# Reading the interface between a minibinder and a Rieske domain protein

The target is a Rieske domain-containing protein from Nitrososphaerota, or possibly one domain of it: MSEFVKVAQKQETPIGTMKEVKYNEESVCLANIGGKYYAIGNICTHEGGPLAEGTLQGFEVECPWHNARFDMRTGEVLSPPAEKPVPAYEVMVKEDGIFIRKIK

The starting binder is a 93-residue minibinder: QNFSMDNADADVAFRLGGKIHYAKAKLGPGGVKVEPEDKNAKEVSKEDVKKAIKEAKDEAGDDAEKFMDKVAEKLKEHLGEDVEILSTNLILN

The two are predicted to dock like this:
């Protein structure tokens, strides 16, 4: 359905860090958590804050604007003021890079 | 590049019965090993999850994208059609 797109090299996102990447025209927050990579929409559903510029604790990303929290594994909202999830992306990590595609 | 579905990690998050479940699997030459179950083990059979992932691996062969498509299909087949896949993450080592 959706095609996998290469969005990063593995070295670009050290363990415990997040980075904004692009899936076509969509802004995506890519996180390296314990050597595994997770990807969700980067635009907080409250007022559009950039999640990749926030803070990462475990699987939780906190938006830098109003501290809404989301689960990096699923895009689900974990705390207000956000009330709607962000999109989640499937991640395929290969020797030549990190690939993602949007979950339908 | 050559990569192998016989040396991979697959993490799946899915919703069933209003709860989110997480499964971690290692794909090796001898089959699939699912990591120790989380607190929701009673509500989801570890053996059914393992069967679903193993069938997906067997049917996909070395095709990583096909594997990811098959995981969703097999989880619904073994756990019920009301399973909602929230994410699938595959790492070829």
């Amino acid at each position: 359905m959706s095609e996998f797109v290469k969005v990063a090299q593995k070295q670009e996102t050290p363990i415990g860090t997040m980075k904004e990447v692009k899936y076509n025209e969509e802004s995506v927050c890519l996180a390296n958590i314990g050597g595994k990579y997770y990807a969700i929409g980067n635009i907080c559903t409250h007022e559009g804050g950039p999640l990749a510029e926030g803070t990462l604790q475990g699987f939780e990303v906190e938006c830098p604007w109003h501290n809404a929290r989301f689960d990096m594994r699923t895009g689900e909202v974990l705390s207000p003021p956000a009330e709607k999830p962000v999109p989640a992306y499937e991640v395929m990590v290969k020797e030549d890079g990190i690939f993602i595609r949007k979950i339908k | 590049q050559n990569f192998s579905m016989d040396n991979a990690d697959a993490d799946v998050a899915f919703r069933l019965g209003g709860k989110i479940h997480y499964a971690k699997a290692k794909l090796g030459p001898g089959g699939v090993k699912v990591e120790p179950e989380d607190k929701n083990a009673k509500e989801v059979s570890k053996e059914d999850v393992k069967k679903a992932i193993k069938e997906a691996k067997d049917e996909a062969g070395d095709d990583a994208e096909k594997f990811m498509d098959k995981v969703a299909e097999k989880l619904k087949e073994h756990l019920g059609e009301d399973v909602e896949i929230l994410s699938t993450n595959l790492i070829l080592n």

At the center of the site, the binder's strand 4 pairs with a target strand through backbone hydrogen bonds to target V91 and V93. The binder's helix 2 lies against target F4, E90, M92 and R101, while its strands 1 and 2 reach target K36, Y38, D71, R73 and E76.

Every structure and outcome here is computed, and none has been confirmed by experiment. Each step mutates the reference, meaning the best design so far, and is compared with it.

## Strand 2 and the tip of strand 4

Step 1 is K24→R, on strand 2, where the binder's lysine sits near the like charge of target K36. If you make this mutation, predicted binding stays put. Arginine leaves a positive charge in the same neighborhood, so any repulsion probably persists. The starting design remains the reference.

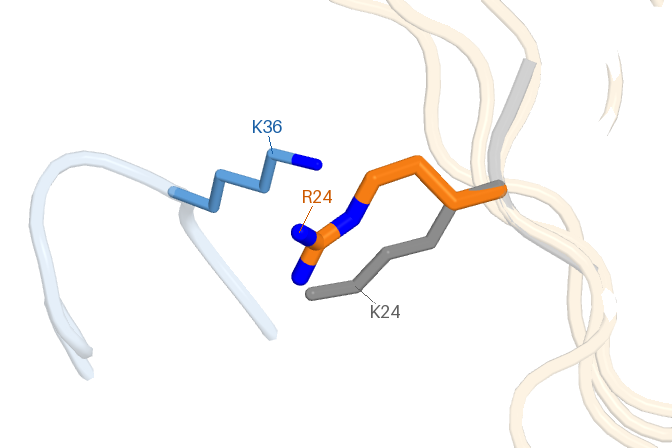
K24→R beside target K36, with the old side chain in gray, the new one in orange and the target in blue. Here and below, any dashes link polar atoms that lie close in one sampled model; the text counts only contacts that most of the models share.

Step 2 is L92→I, near the end of strand 4. The leucine makes a backbone hydrogen bond with target V93 and rests against target K94. The predicted effect is neutral, and leucine stays. Isoleucine keeps the backbone bond but gives up the K94 contact, which suggests that this particular contact is dispensable.

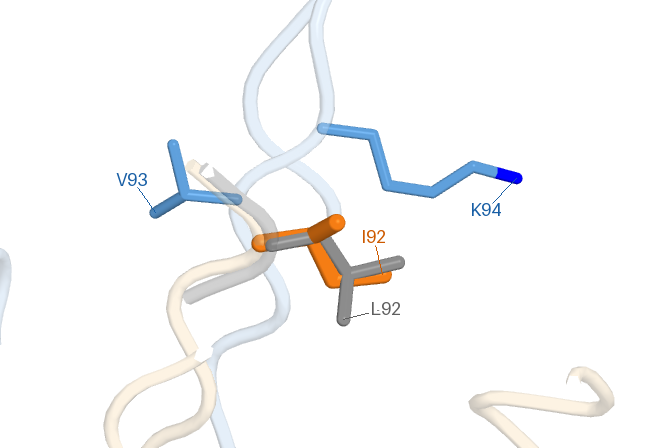
L92→I with target V93 and K94.

## Helix 2 and the patch around target F4

Step 3 is A64→I, at a helix 2 alanine that only grazes target M92. Flag this one as probably looser than the reference. The variant has no reliable predicted placement on the target, so there are no new contacts to read. A bulky, branched side chain may simply not fit here.

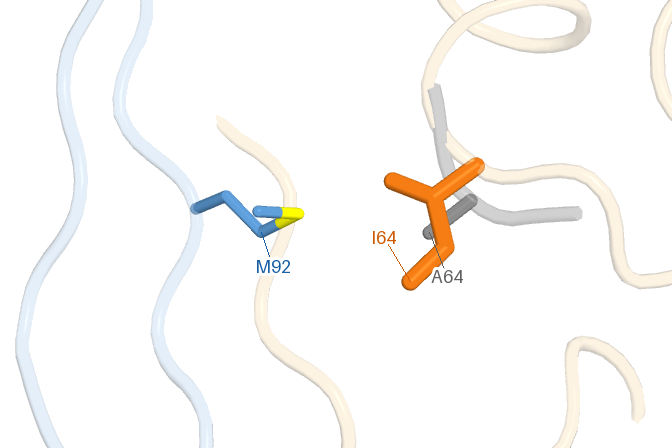
A64→I with target M92.

Step 4 is M68→K/L86→F. The binder's M68, on helix 2, lies against target F4 and E90, and its L86, on strand 4, touches target T74. If you make both mutations, predicted binding drops sharply. The complex cannot be modelled with confidence, and this step alone cannot say which mutation is responsible.

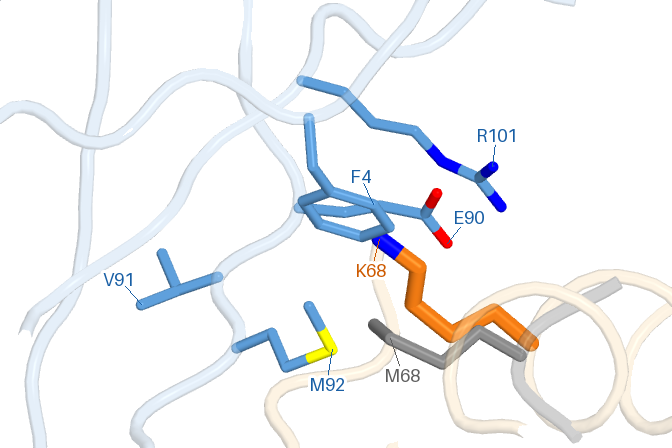
M68→K, with the variant laid onto the earlier design's pose, among target F4, E90, V91, M92 and R101.

Step 5 is D69→Q/L90→H. In the reference, binder D69 on helix 2 forms a salt bridge with target R101, and binder L90 pairs its backbone with target V91 and V93. The prediction is unfavorable. No dependable binding arrangement emerges. Removing the charge pair could be costly, as could putting a polar ring in the middle of the pairing strand.

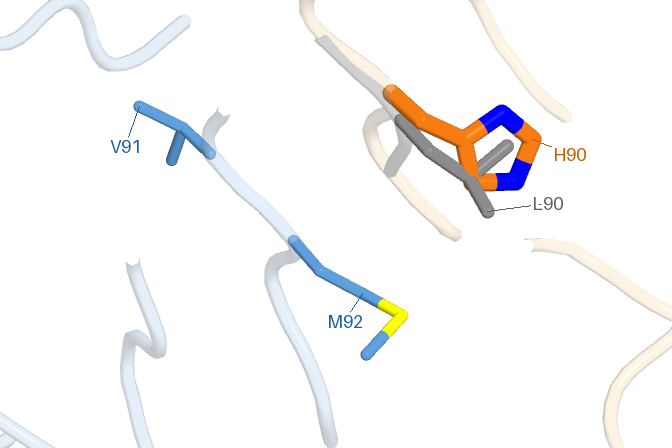
L90→H with target V91 and M92.

Step 6 is M68→K alone, replacing the methionine that meets target F4 and E90. Flag it as probably far looser than the reference. Again the binder's placement is uncertain. This mutation is enough for a large loss without L86→F, plausibly because a charged amine is a poor substitute for a greasy side chain beside the ring of target F4.

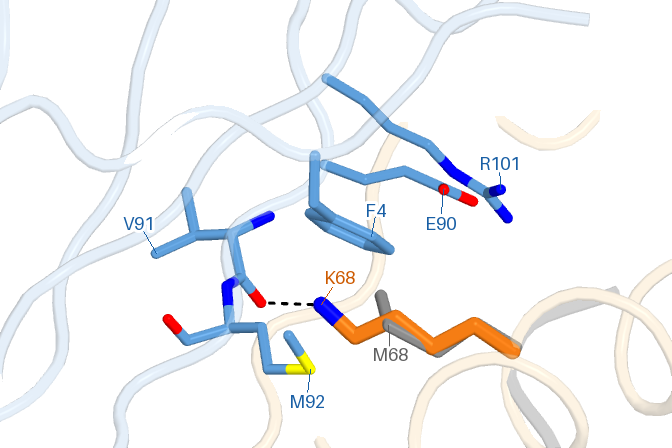
M68→K with target F4, E90, V91, M92 and R101.

Step 7 is E65→V, at a helix 2 glutamate that leans on target F4 and M92. If you make this swap, expected binding holds about level, so the starting design is still the reference. Valine keeps the contact with target F4 and loses the one with M92. The acidic group appears not to be essential.

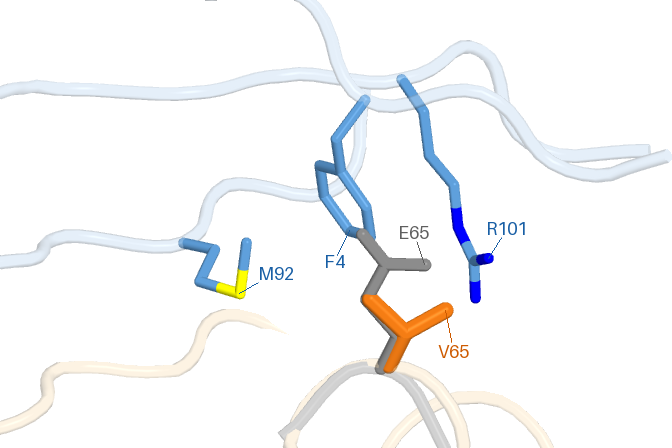
E65→V with target F4, M92 and R101.

## Strand 4 and the tyrosine on strand 2

Step 8 is T88→N, on strand 4, where threonine contributes a backbone hydrogen bond to target V91. The computed effect is favorable, and this variant becomes the reference. Asparagine preserves that bond while also lying against target E90 and hydrogen bonding to it. This added grip seems to outweigh what is lost elsewhere: binder Y22's bond to target D71 and binder M68's contact with target E90.

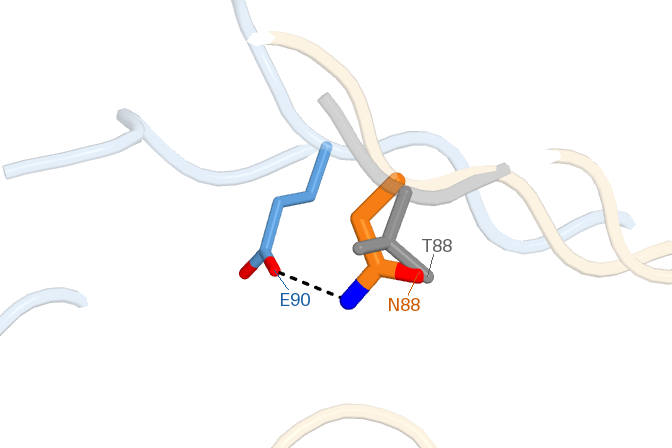
T88→N with target E90.

Step 9 is Y22→R/N88→F. The binder's Y22, on strand 2, rests on target R73 and hydrogen bonds to it, while its N88 holds target E90 and V91. Flag the pair as probably much looser than the reference. The new arginine puts a positive charge beside target R73, and the phenylalanine touches target E90 without the hydrogen bond. Binder N89 also loses its packing against target Y38 and V91. Either mutation could account for the drop.

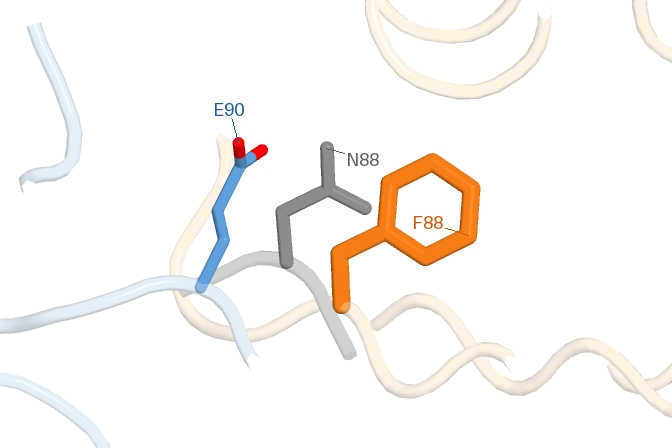
N88→F with target E90.

Step 10 is L92→A, trimming the leucine that pairs with target V93 and touches target K94. If you make this cut, predicted binding goes down. The backbone bond survives and the K94 contact disappears. Isoleucine loses that same contact at no apparent cost, so the likelier explanation is that this position benefits from a sizable hydrophobic side chain, perhaps to steady the strand.

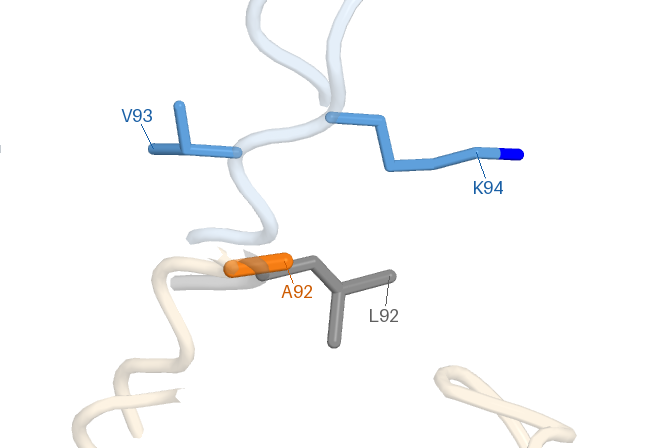
L92→A with target V93 and K94.

Step 11 is Y22→K, removing the ring and hydroxyl that engage target R73. The modelled result is unfavorable. Lysine gains a salt bridge with target D71 and still touches target R73, but now as a like charge. Elsewhere, binder F3 loses contact with target K94. The salt bridge apparently does not repay the repulsion and the loss of the tyrosine.

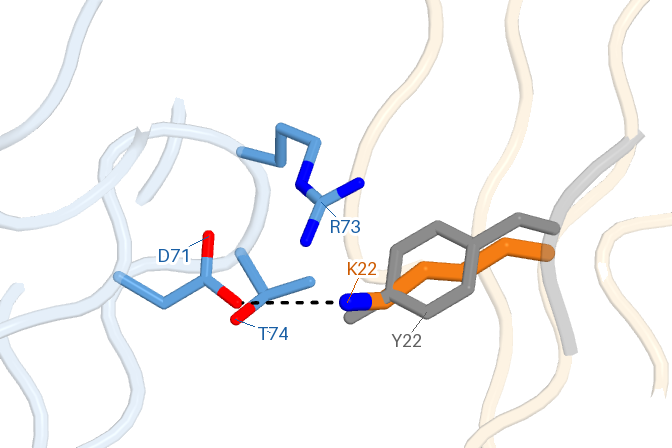
Y22→K with target D71, R73 and T74.

Step 12 is S87→V/L92→K, both on strand 4. The serine hydrogen bonds to the backbone of target R73, and the leucine meets target V93 and K94. Flag this combination as probably far looser than the reference. Valine trades the hydrogen bond for packing against target R73, and lysine forms a salt bridge with target E95. Binder N88 loses its backbone bond to target V91, so disturbed strand pairing may be the cause, though neither mutation is isolated.

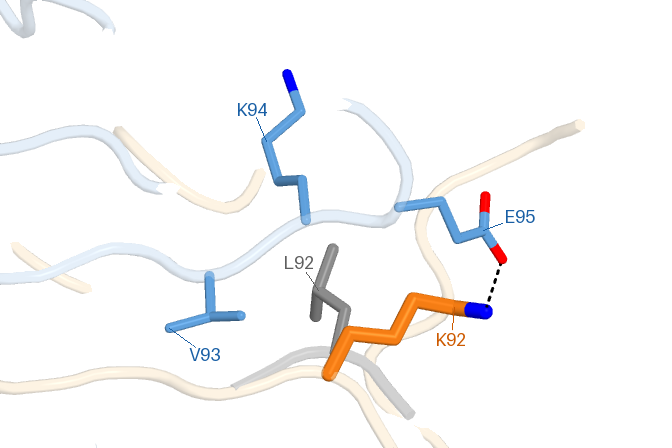
L92→K with target V93, K94 and E95.

## Around target K36 and R73

Step 13 is D11→S, on strand 1. The aspartate lies against target K36, forms a salt bridge with it and hydrogen bonds to target Y38. If you make this mutation, predicted binding hardly moves, and the reference keeps its aspartate. Serine only brushes target Y38, but binder K24 also no longer sits close to target K36. Lost attraction and relieved repulsion may roughly cancel.

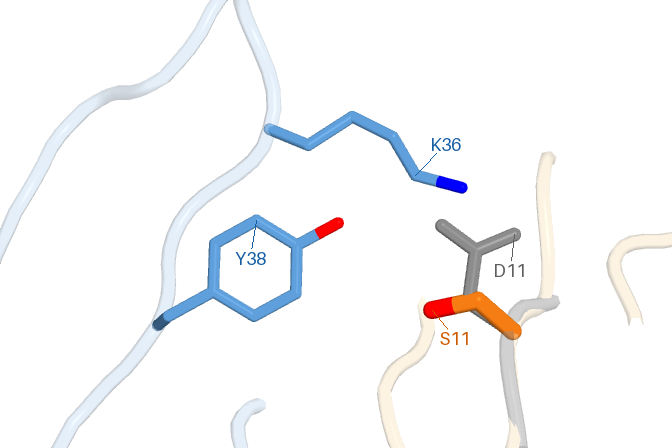
D11→S with target K36 and Y38.

Step 14 is S87→G, at the serine that bonds to the backbone of target R73. The prediction is favorable, and G87 joins N88 in the reference. Glycine makes only glancing contact with target R73 and I103, while binder Y22 regains its hydrogen bond to target D71. Glycine's own contacts do not explain the gain. Its small size or flexibility may let neighboring residues settle better.

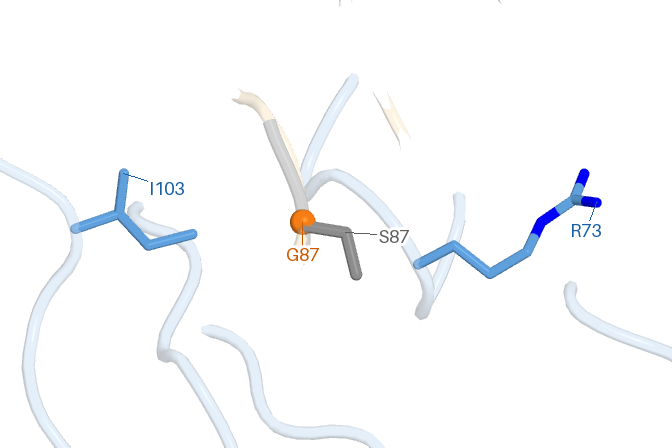
S87→G with target R73 and I103.

Step 15 is L86→F/L92→R. Of these strand 4 leucines, the first touches target T74 and the second meets target V93 and K94. Flag the variant as probably much looser than the reference. Phenylalanine reaches target T74 and E76, and arginine forms a salt bridge with target E95. Between them, however, binder N88 loses its packing against target E90, and binder N89 against target V91. New contacts at the strand's ends may come at the expense of its middle, but the blame cannot be assigned to one mutation.

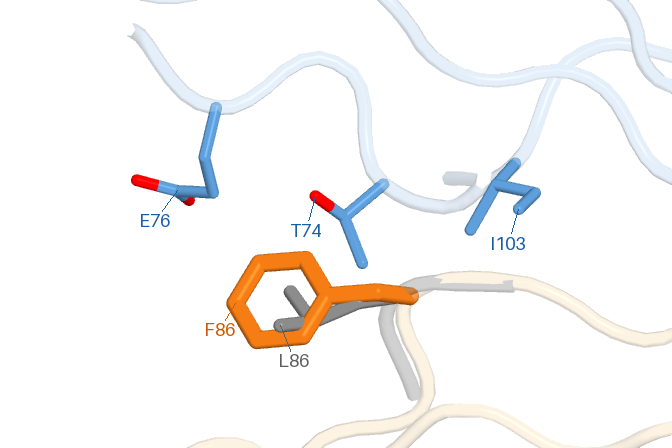
L86→F with target T74, E76 and I103.

Step 16 is K24→R/N89→M. The binder's K24 sits near the like charge of target K36, and its N89, on strand 4, lies against target Y38 and V91. If you make both mutations, predicted binding goes up, and both enter the reference. Methionine nestles against target K36 and V91, arginine only skims target K36, and binder M68 gains contact with target V91. K24→R alone is neutral in the starting design, which hints that the methionine's nonpolar packing matters, but N89→M is never tested by itself.

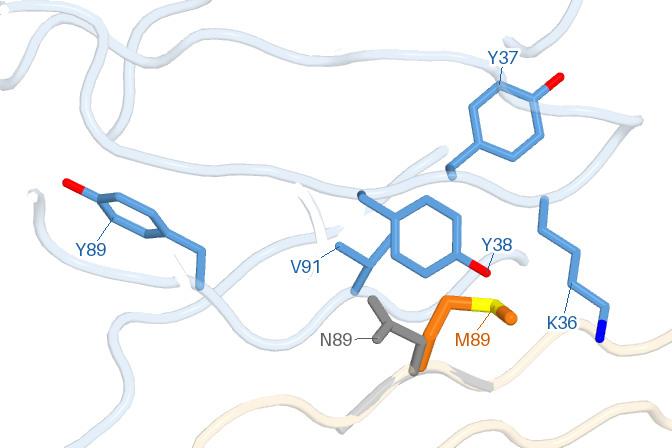
N89→M with target K36, Y37, Y38, Y89 and V91.

## The assembled interface

The best design carries K24→R/S87→G/T88→N/N89→M: QNFSMDNADADVAFRLGGKIHYARAKLGPGGVKVEPEDKNAKEVSKEDVKKAIKEAKDEAGDDAEKFMDKVAEKLKEHLGEDVEILGNMLILN

It is predicted to bind far better than the starting design, and its interface is modelled with confidence.

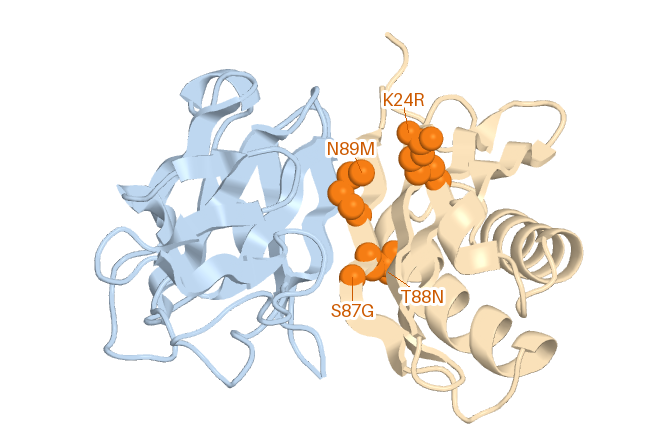
The whole final complex, with the target in pale blue, the binder in pale orange and the side chains that differ from the start as orange spheres.

## What this target wants from a binder

The predictions favor an intact pairing strand, with binder positions 88, 90 and 92 bonded to the backbone of target V91 and V93. Along it, they favor glycine at 87, asparagine at 88 to engage target E90, and leucine or isoleucine over alanine at 92. Methionine at 89 does well, at least alongside arginine at 24. Binder L86 and I91 add nonpolar contacts, though neither is probed alone.

Away from that strand, the predictions favor methionine at binder position 68, against target F4, and tyrosine at 22, against target R73. Lysine is one to avoid at both, as is isoleucine in place of the small alanine at 64. Binder D69, which pairs with target R101, and L90 are worth keeping, since changing them together weakens predicted binding. Binder positions 11 and 65 tolerate the substitutions tried.

Finally, a new salt bridge is no guarantee of progress here. Every variant that gains one with target D71 or E95 also gives up an aromatic or hydrophobic side chain, and each is predicted to bind more weakly.